Biochemist: The target is a Killer toxin Kp4 domain-containing protein from Penicillium: MRLTSLPFIASVIIASVAAKGINCEGSSECPFCHPQTSLKALQQACQAVPDNQQYYNGQHICCTACDAISDEEYSVCAFVQNTKGGAPGHSIKAAIQQIVDHKCGLCGSSPLYNNDVSEGELTVNVVDYTSCDEAICA

The starting minibinder is: LKFEKVKKGKLEYYEAKDDKDNTYYFIGPTKDPDTGDYYVYANKYNKKTKIVITLTVEIKSPDELTEELMEKLIKKLN

The two are predicted to dock like this:
């Protein structure tokens, strides 16, 4: 009786950490900006963003008003996050269109590179009031 | 899930809660002045993360916002 030990190839189920892609996540205030603000209204405010203008992480690019149900004033802005050197306006406008196409209500994030928000994203979210509502933030 | 009508200021909406700290609520219907269709915003709020997920749906009339539709939208939010 010889037990032939077959080498156990332990099937390591590598739980791949999925890259976080396009999403509709945001502040709990996002749905209460409706009906005064829509993703369409934000996209319209962003139409004048120059295609070749570079924008950097955390910089508010274009905004629309959010007159939330409370008496406090908020803005909804587009801004990039996690980029190495910012992003140009044409990429920002294309990323906003992807949030629209994803059927996000208002707030969300779209990856700028490699379908992975950790490598750069365009984010739409509620922020404290800004003076550039319905406009490009200078 | 049990849907209850809730008021927040002037706004009335339906919400439901699950046993995983999620609140689902439905804002609208709101008429789109360009198309004449109505938008409903389906929301999932988690009280531990403080994050909301919001999706839109288009309907032809306010009467289409039924419990059946809301259950379908909850599935899409998960």
């Amino acid at each position: 009786m010889r037990l032939t030990s077959l080498p156990f190839i332990a099937s390591v189920i590598i739980a791949s950490v999925a890259a976080k892609g396009i999403n509709c996540e945001g502040s709990s205030e996002c749905p209460f900006c409706h009906p005064q603000t829509s993703l369409k209204a934000l996209q319209q405010a962003c139409q004048a963003v120059p295609d070749n203008q570079q924008y950097y992480n955390g910089q508010h690019i274009c905004c629309t008003a959010c007159d939330a149900i409370s008496d406090e004033e908020y803005s909804v802005c587009a801004f990039v996050q996690n980029t190495k050197g910012g992003a140009p306006g044409h990429s920002i406008k294309a990323a906003i269109q992807q949030i629209v196409d994803h059927k996000c209500g208002l707030c969300g994030s779209s990856p700028l590179y490699n379908n992975d928000v950790s490598e750069g994203e365009l984010t739409v979210n509620v922020v404290d009031y800004t003076s550039c509502d319905e406009a490009i933030c200078a | 899930l049990k849907f209850e009508k809730v008021k927040k200021g002037k706004l009335e909406y339906y919400e439901a809660k699950d046993d995983k700290d999620n609140t689902y609520y439905f804002i609208g219907p709101t008429k789109d002045p360009d198309t004449g269709d109505y938008y409903v915003y389906a929301n999932k709020y988690n009280k531990k993360t403080k994050i909301v997920i919001t999706l839109t749906v288009e309907i032809k009339s306010p009467d289409e916002l039924t419990e059946e539709l809301m259950e379908k939208l909850i599935k899409k939010l998960n």

Where do they meet?

Structural biologist: Binder strand 6 forms backbone hydrogen bonds with target loop residues Cys24, Gly26, Lys103 and Gly105. Other strands cover the target's helical Pro31 and Phe32, plus His34 and Ile69. All structures and outcomes here are computational estimates, not measurements. Each round tests one replacement against the reference, the best design so far.

Biochemist: Binder Thr54 pairs with the backbone of target Cys24 and Gly105. Would you expect T54Q to loosen the hold?

Structural biologist: No, the predicted hold tightens, and this becomes the reference. Gln54 keeps the Cys24 bond, loses the Gly105 bond and adds one to the backbone of target Leu106, probably thanks to its longer reach.

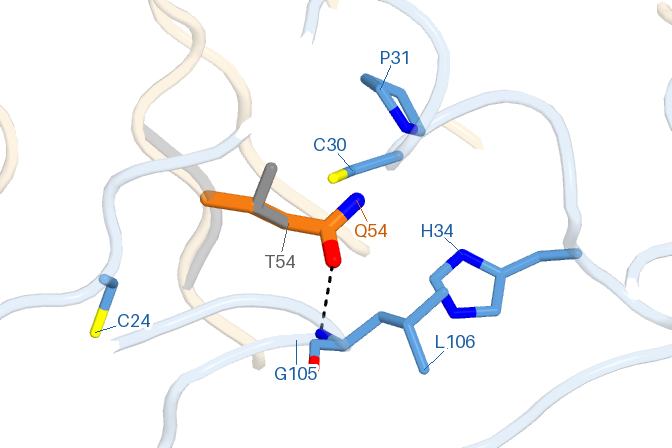
T54Q near target Cys24, Gly105 and Leu106, with the old side chain gray, the new one orange and target residues blue. These views use one predicted model apiece and draw its polar contacts as dashes; the text counts only contacts that most of the models share.

Biochemist: Does Q54K, replacing that amide bonded to target Leu106, strengthen binding?

Structural biologist: No, predicted binding gets far weaker, and no reliable pose emerges. Lysine may bring charge into a spot suited to a neutral amide.

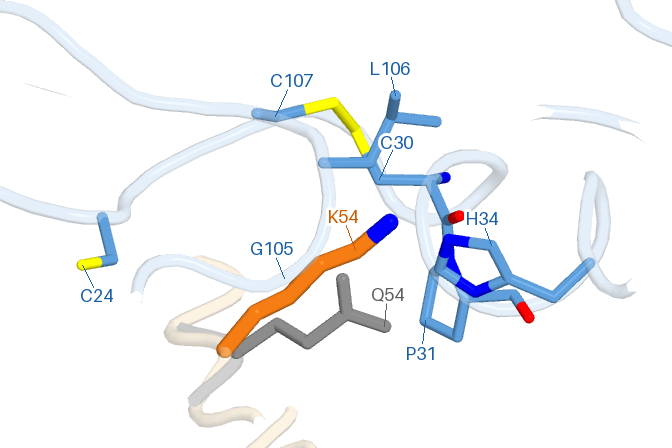
Q54K laid onto the earlier design's pose, near target His34, Gly105 and Leu106.

Biochemist: Binder Thr56 bonds to target Lys103 through both backbone and side chain. True or false: T56L binds less tightly than the reference.

Structural biologist: False; it is predicted to bind far more tightly and is carried forward. Leu56 keeps the backbone bond, while binder Ile27 gains contact with target Pro31 and Phe32. Leucine may help the whole sheet settle.

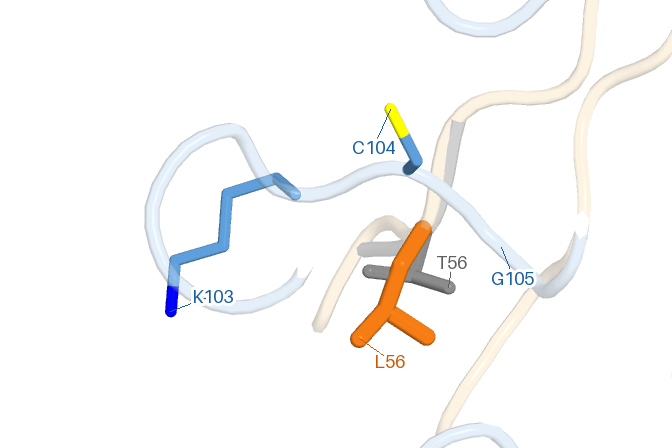
T56L beside target Lys103, Cys104 and Gly105.

Biochemist: Binder Gln54 now hydrogen-bonds to target His34 and Leu106, besides pairing with Cys24 and Gly105. How would Q54T change the interaction?

Structural biologist: It would weaken it greatly, by the predictions. Threonine retains the backbone pairing but seems too short for the other two bonds.

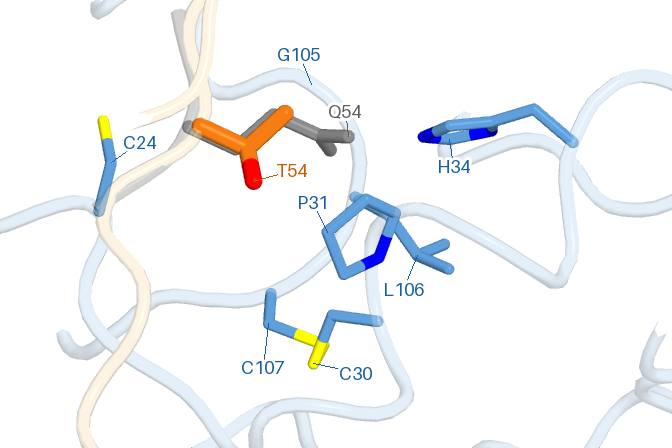
Q54T near target His34, Gly105 and Leu106.

Biochemist: Binder Lys8 rests against target Ile69. Is binding impaired by K8F?

Structural biologist: No, predicted binding is preserved, and Lys8 stays. The ring touches target Phe32 as well as Ile69, but binder Leu11 may already cover that patch adequately.

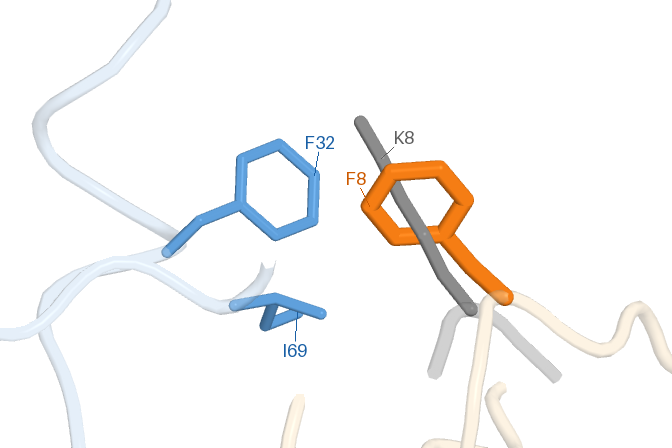
K8F beside target Phe32 and Ile69.

Biochemist: Binder Ile53 touches target Glu25. Would you expect I53L to loosen the hold?

Structural biologist: Yes, the modelled hold loosens. Leu53 shifts to target Cys24, and binder Tyr41 and Gln54 lose target His34, although binder Asp34 gains a salt bridge to target Lys40. Isoleucine's branch at the beta carbon, which favors strands, may matter.

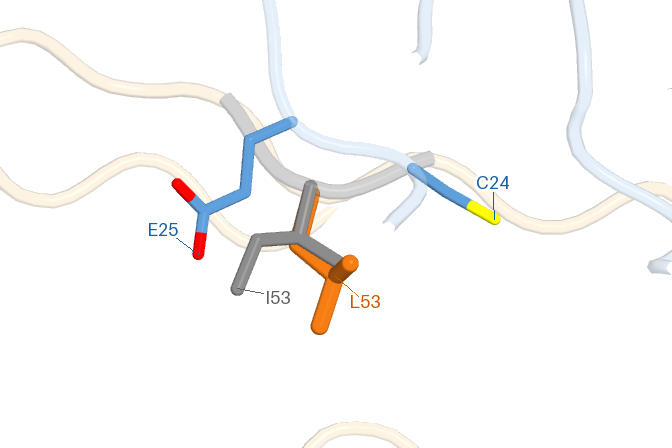
I53L beside target Cys24 and Glu25.

Biochemist: Binder Leu56 pairs with the backbone of target Lys103. Does L56I strengthen binding?

Structural biologist: No, computed binding stays about the same, so leucine remains. Isoleucine keeps the bond and leans on Lys103. Their similar size and hydrophobicity probably make the isomers interchangeable here.

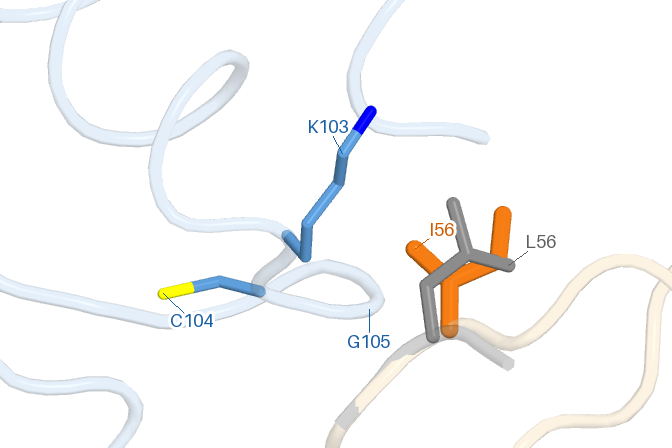
L56I near target Lys103 and Gly105.

Biochemist: Binder Thr30 now only grazes target Pro35. True or false: T30Y binds less tightly.

Structural biologist: False; predicted binding is tighter, and Tyr30 joins the reference. It lies against target His34 and Pro35, whose rings probably suit a broad aromatic face.

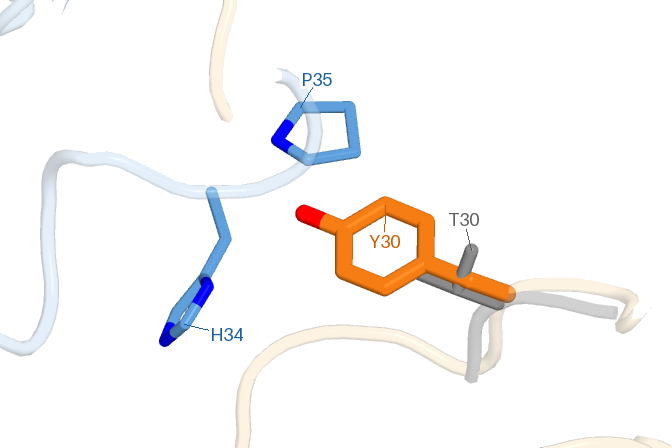
T30Y beside target His34 and Pro35.

Biochemist: Binder Ile51 contacts target Glu25. How would I51K change the interaction?

Structural biologist: It likely wouldn't, according to the predictions, and Ile51 stays. Lysine keeps the contact and adds a salt bridge to Glu25, but the cost of shedding water may cancel the attraction.

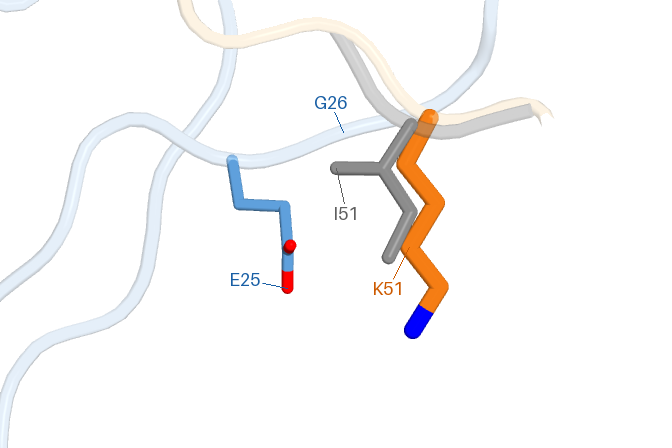
I51K beside target Glu25 and Gly26.

Biochemist: Binder Gln54 still bonds to target His34 and Leu106. With Tyr30 in the binder, is binding impaired by Q54T?

Structural biologist: Yes, predicted binding is impaired. Both bonds disappear while the backbone pairing survives, suggesting that the added ring cannot substitute for them.

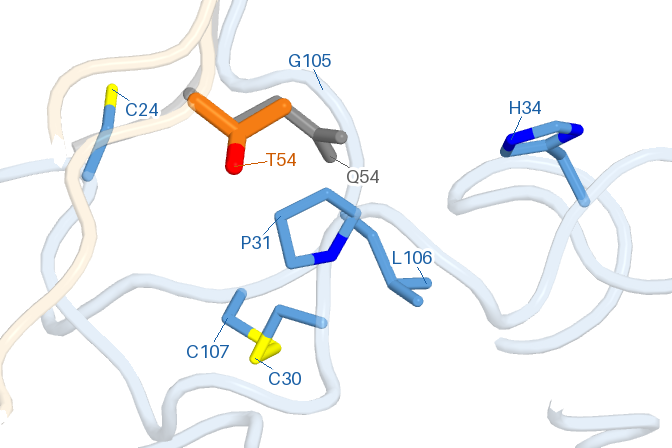
Q54T among target Cys24, His34, Gly105 and Leu106.

Biochemist: Would you expect L56T, at the leucine paired with target Lys103, to loosen the hold?

Structural biologist: Yes, the computed hold loosens, although threonine keeps that pairing and adds a bond to the backbone of target Cys104. Nonpolar bulk seems worth more here than a hydroxyl.

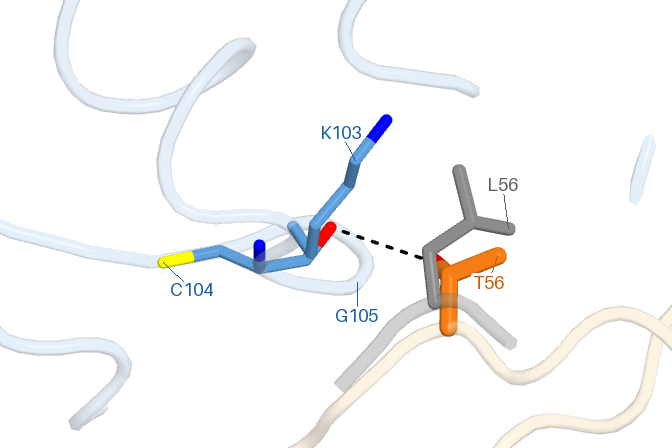
L56T near target Lys103 and Cys104.

Biochemist: Does L56W, enlarging that same neighbor of target Lys103, strengthen binding?

Structural biologist: No, predicted binding gets much weaker. Tryptophan adds packing and another hydrogen bond with Lys103, so the contacts don't explain it. It may simply be too large.

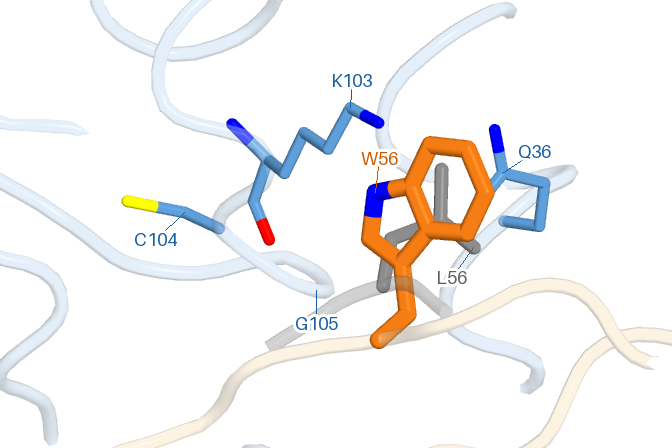
L56W near target Gln36, Lys103 and Gly105.

Biochemist: Back to binder Gln54, bridging target His34 and Leu106. True or false: Q54K binds less tightly than the present reference.

Structural biologist: True, far less tightly in the prediction, again without a dependable pose. Lysine has the length, but its charged tip cannot accept hydrogen bonds as an amide can, which may be the problem.

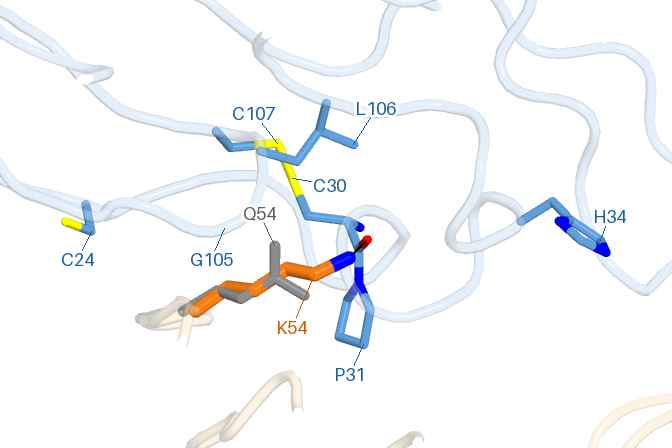
Q54K near target His34, Leu106 and Cys107.

Biochemist: Binder Tyr41 lies against target His34 and Gly105. How would Y41D change the interaction?

Structural biologist: It is predicted to weaken it sharply. Asp41 touches target Pro35 instead. Binder Gln54 shifts from target Gly105 to Cys30 and Cys107, and binder Leu55 loses target Cys24. The ring probably helps seat the neighboring strand.

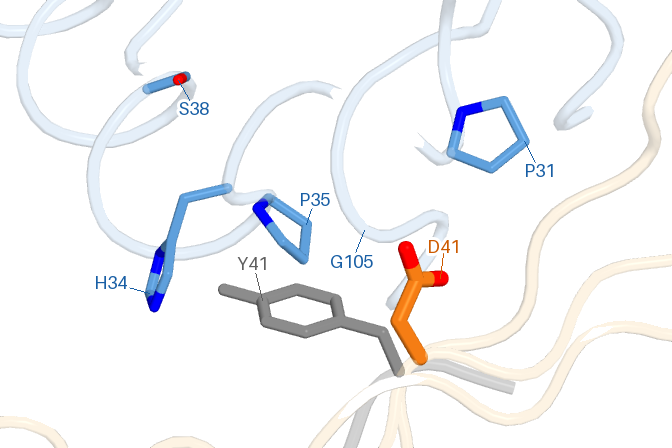
Y41D near target His34, Pro35 and Gly105.

Biochemist: Is binding impaired by L56V, shortening the residue whose backbone pairs with target Lys103?

Structural biologist: Yes, severely, in the model. Valine keeps the bond and touches target Lys103 and Gly105, while binder Lys8 loses target Ile69. A smaller side chain may let the binder tilt, though the contacts hardly explain so large a drop.

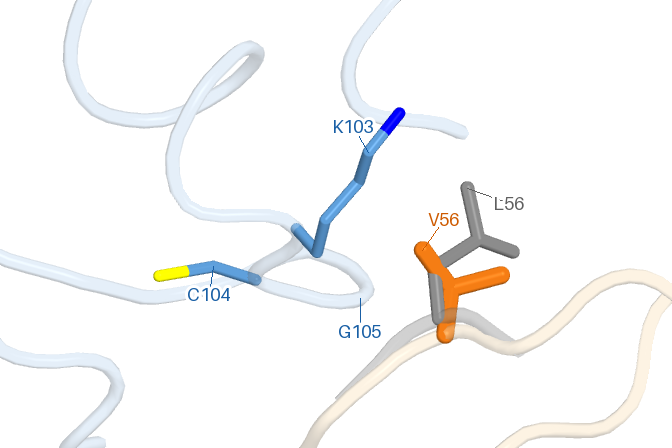
L56V beside target Lys103 and Gly105.

Biochemist: Binder Tyr30 covers target His34 and Pro35. Would you expect Y30F to loosen the hold?

Structural biologist: No, the predicted hold is essentially unchanged, and tyrosine stays. Phenylalanine retains only Pro35, suggesting that a ring against the proline matters more than the hydroxyl.

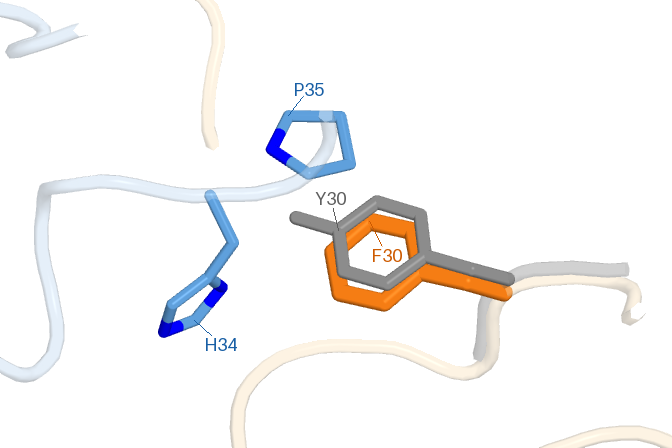
Y30F beside target His34 and Pro35.

Biochemist: Binder Ile53 now just brushes target Cys24 and Glu25. Does I53T strengthen binding?

Structural biologist: No, modelled binding stays about level, and the reference stands. Threonine contacts Cys24 and is also beta-branched, which fits a role in strand shape.

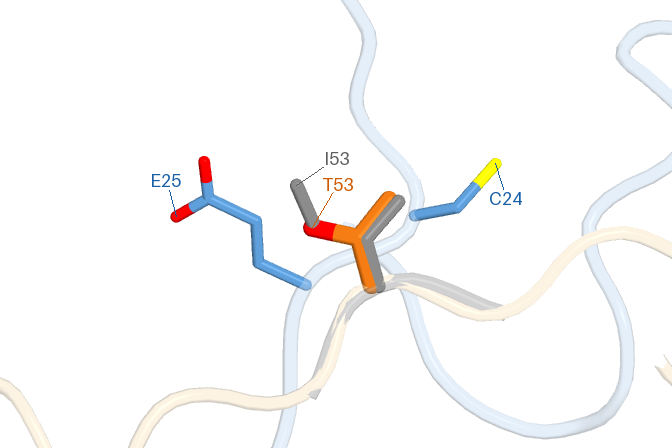
I53T near target Cys24 and Glu25.

Biochemist: Take binder Tyr41 again, against target His34 and Gly105. True or false: Y41E binds less tightly.

Structural biologist: True; predicted binding is far weaker. Glutamate touches and hydrogen-bonds to His34 but loses Gly105, and binder Leu55 loses target Cys24. An acid apparently cannot replace the ring's surface.

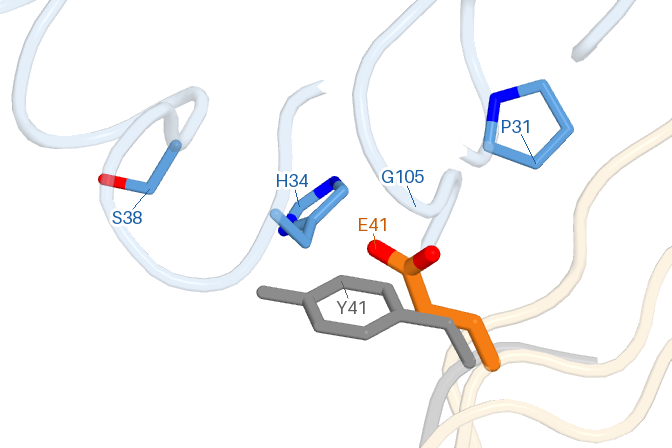
Y41E near target His34, Ser38 and Gly105.

Biochemist: Given binder Ile53's light contact with target Cys24 and Glu25, how would I53W change the interaction?

Structural biologist: It would be expected to weaken it. Tryptophan covers both and target Asn23, but binder Lys8 and Leu55 lose target Ile69 and Cys24, respectively. Like leucine, it lacks beta branching and may unsettle the strand.

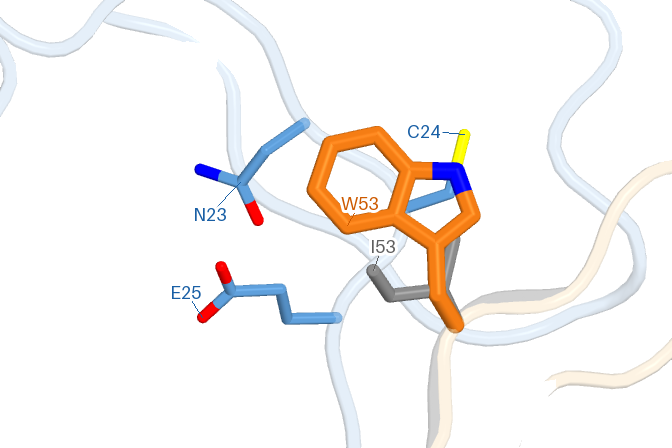
I53W beside target Asn23, Cys24 and Glu25.

Biochemist: Which design is best overall?

Structural biologist: The one carrying T54Q, T56L and T30Y, with a confidently modelled interface and far better predicted binding than the start: LKFEKVKKGKLEYYEAKDDKDNTYYFIGPYKDPDTGDYYVYANKYNKKTKIVIQLLVEIKSPDELTEELMEKLIKKLN

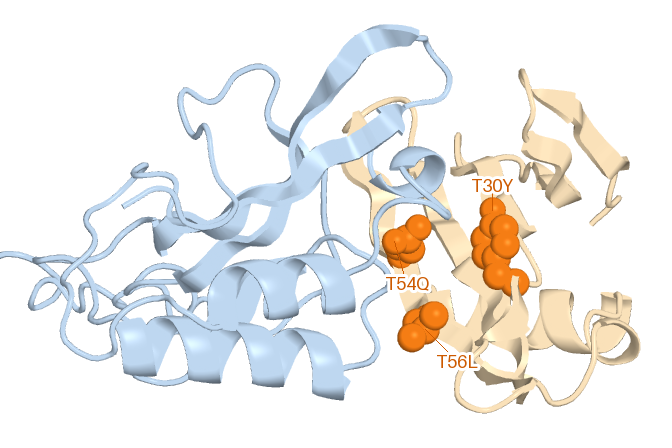
The final complex, with the target pale blue, the binder pale orange and side chains that differ from the start as orange spheres.

Biochemist: What does this target want from a binder?

Structural biologist: The predictions favor a strand paired with its loops through binder positions 52, 54 and 56. Alongside, binder Leu11, Tyr13, Tyr25 and Ile27 cover target Phe32, though no round varies them. Position 54 prefers glutamine, reaching target His34 and Leu106, over threonine or lysine. Position 56 prefers leucine or isoleucine to smaller threonine and valine or bulky tryptophan.

They also favor an aromatic ring at binder position 30 against target Pro35, tyrosine rather than an acid at 41, and a beta-branched residue rather than leucine or tryptophan at 53. Avoid judging by added contacts alone: neither a ring at 8 nor a salt bridge from 51 brings a predicted gain.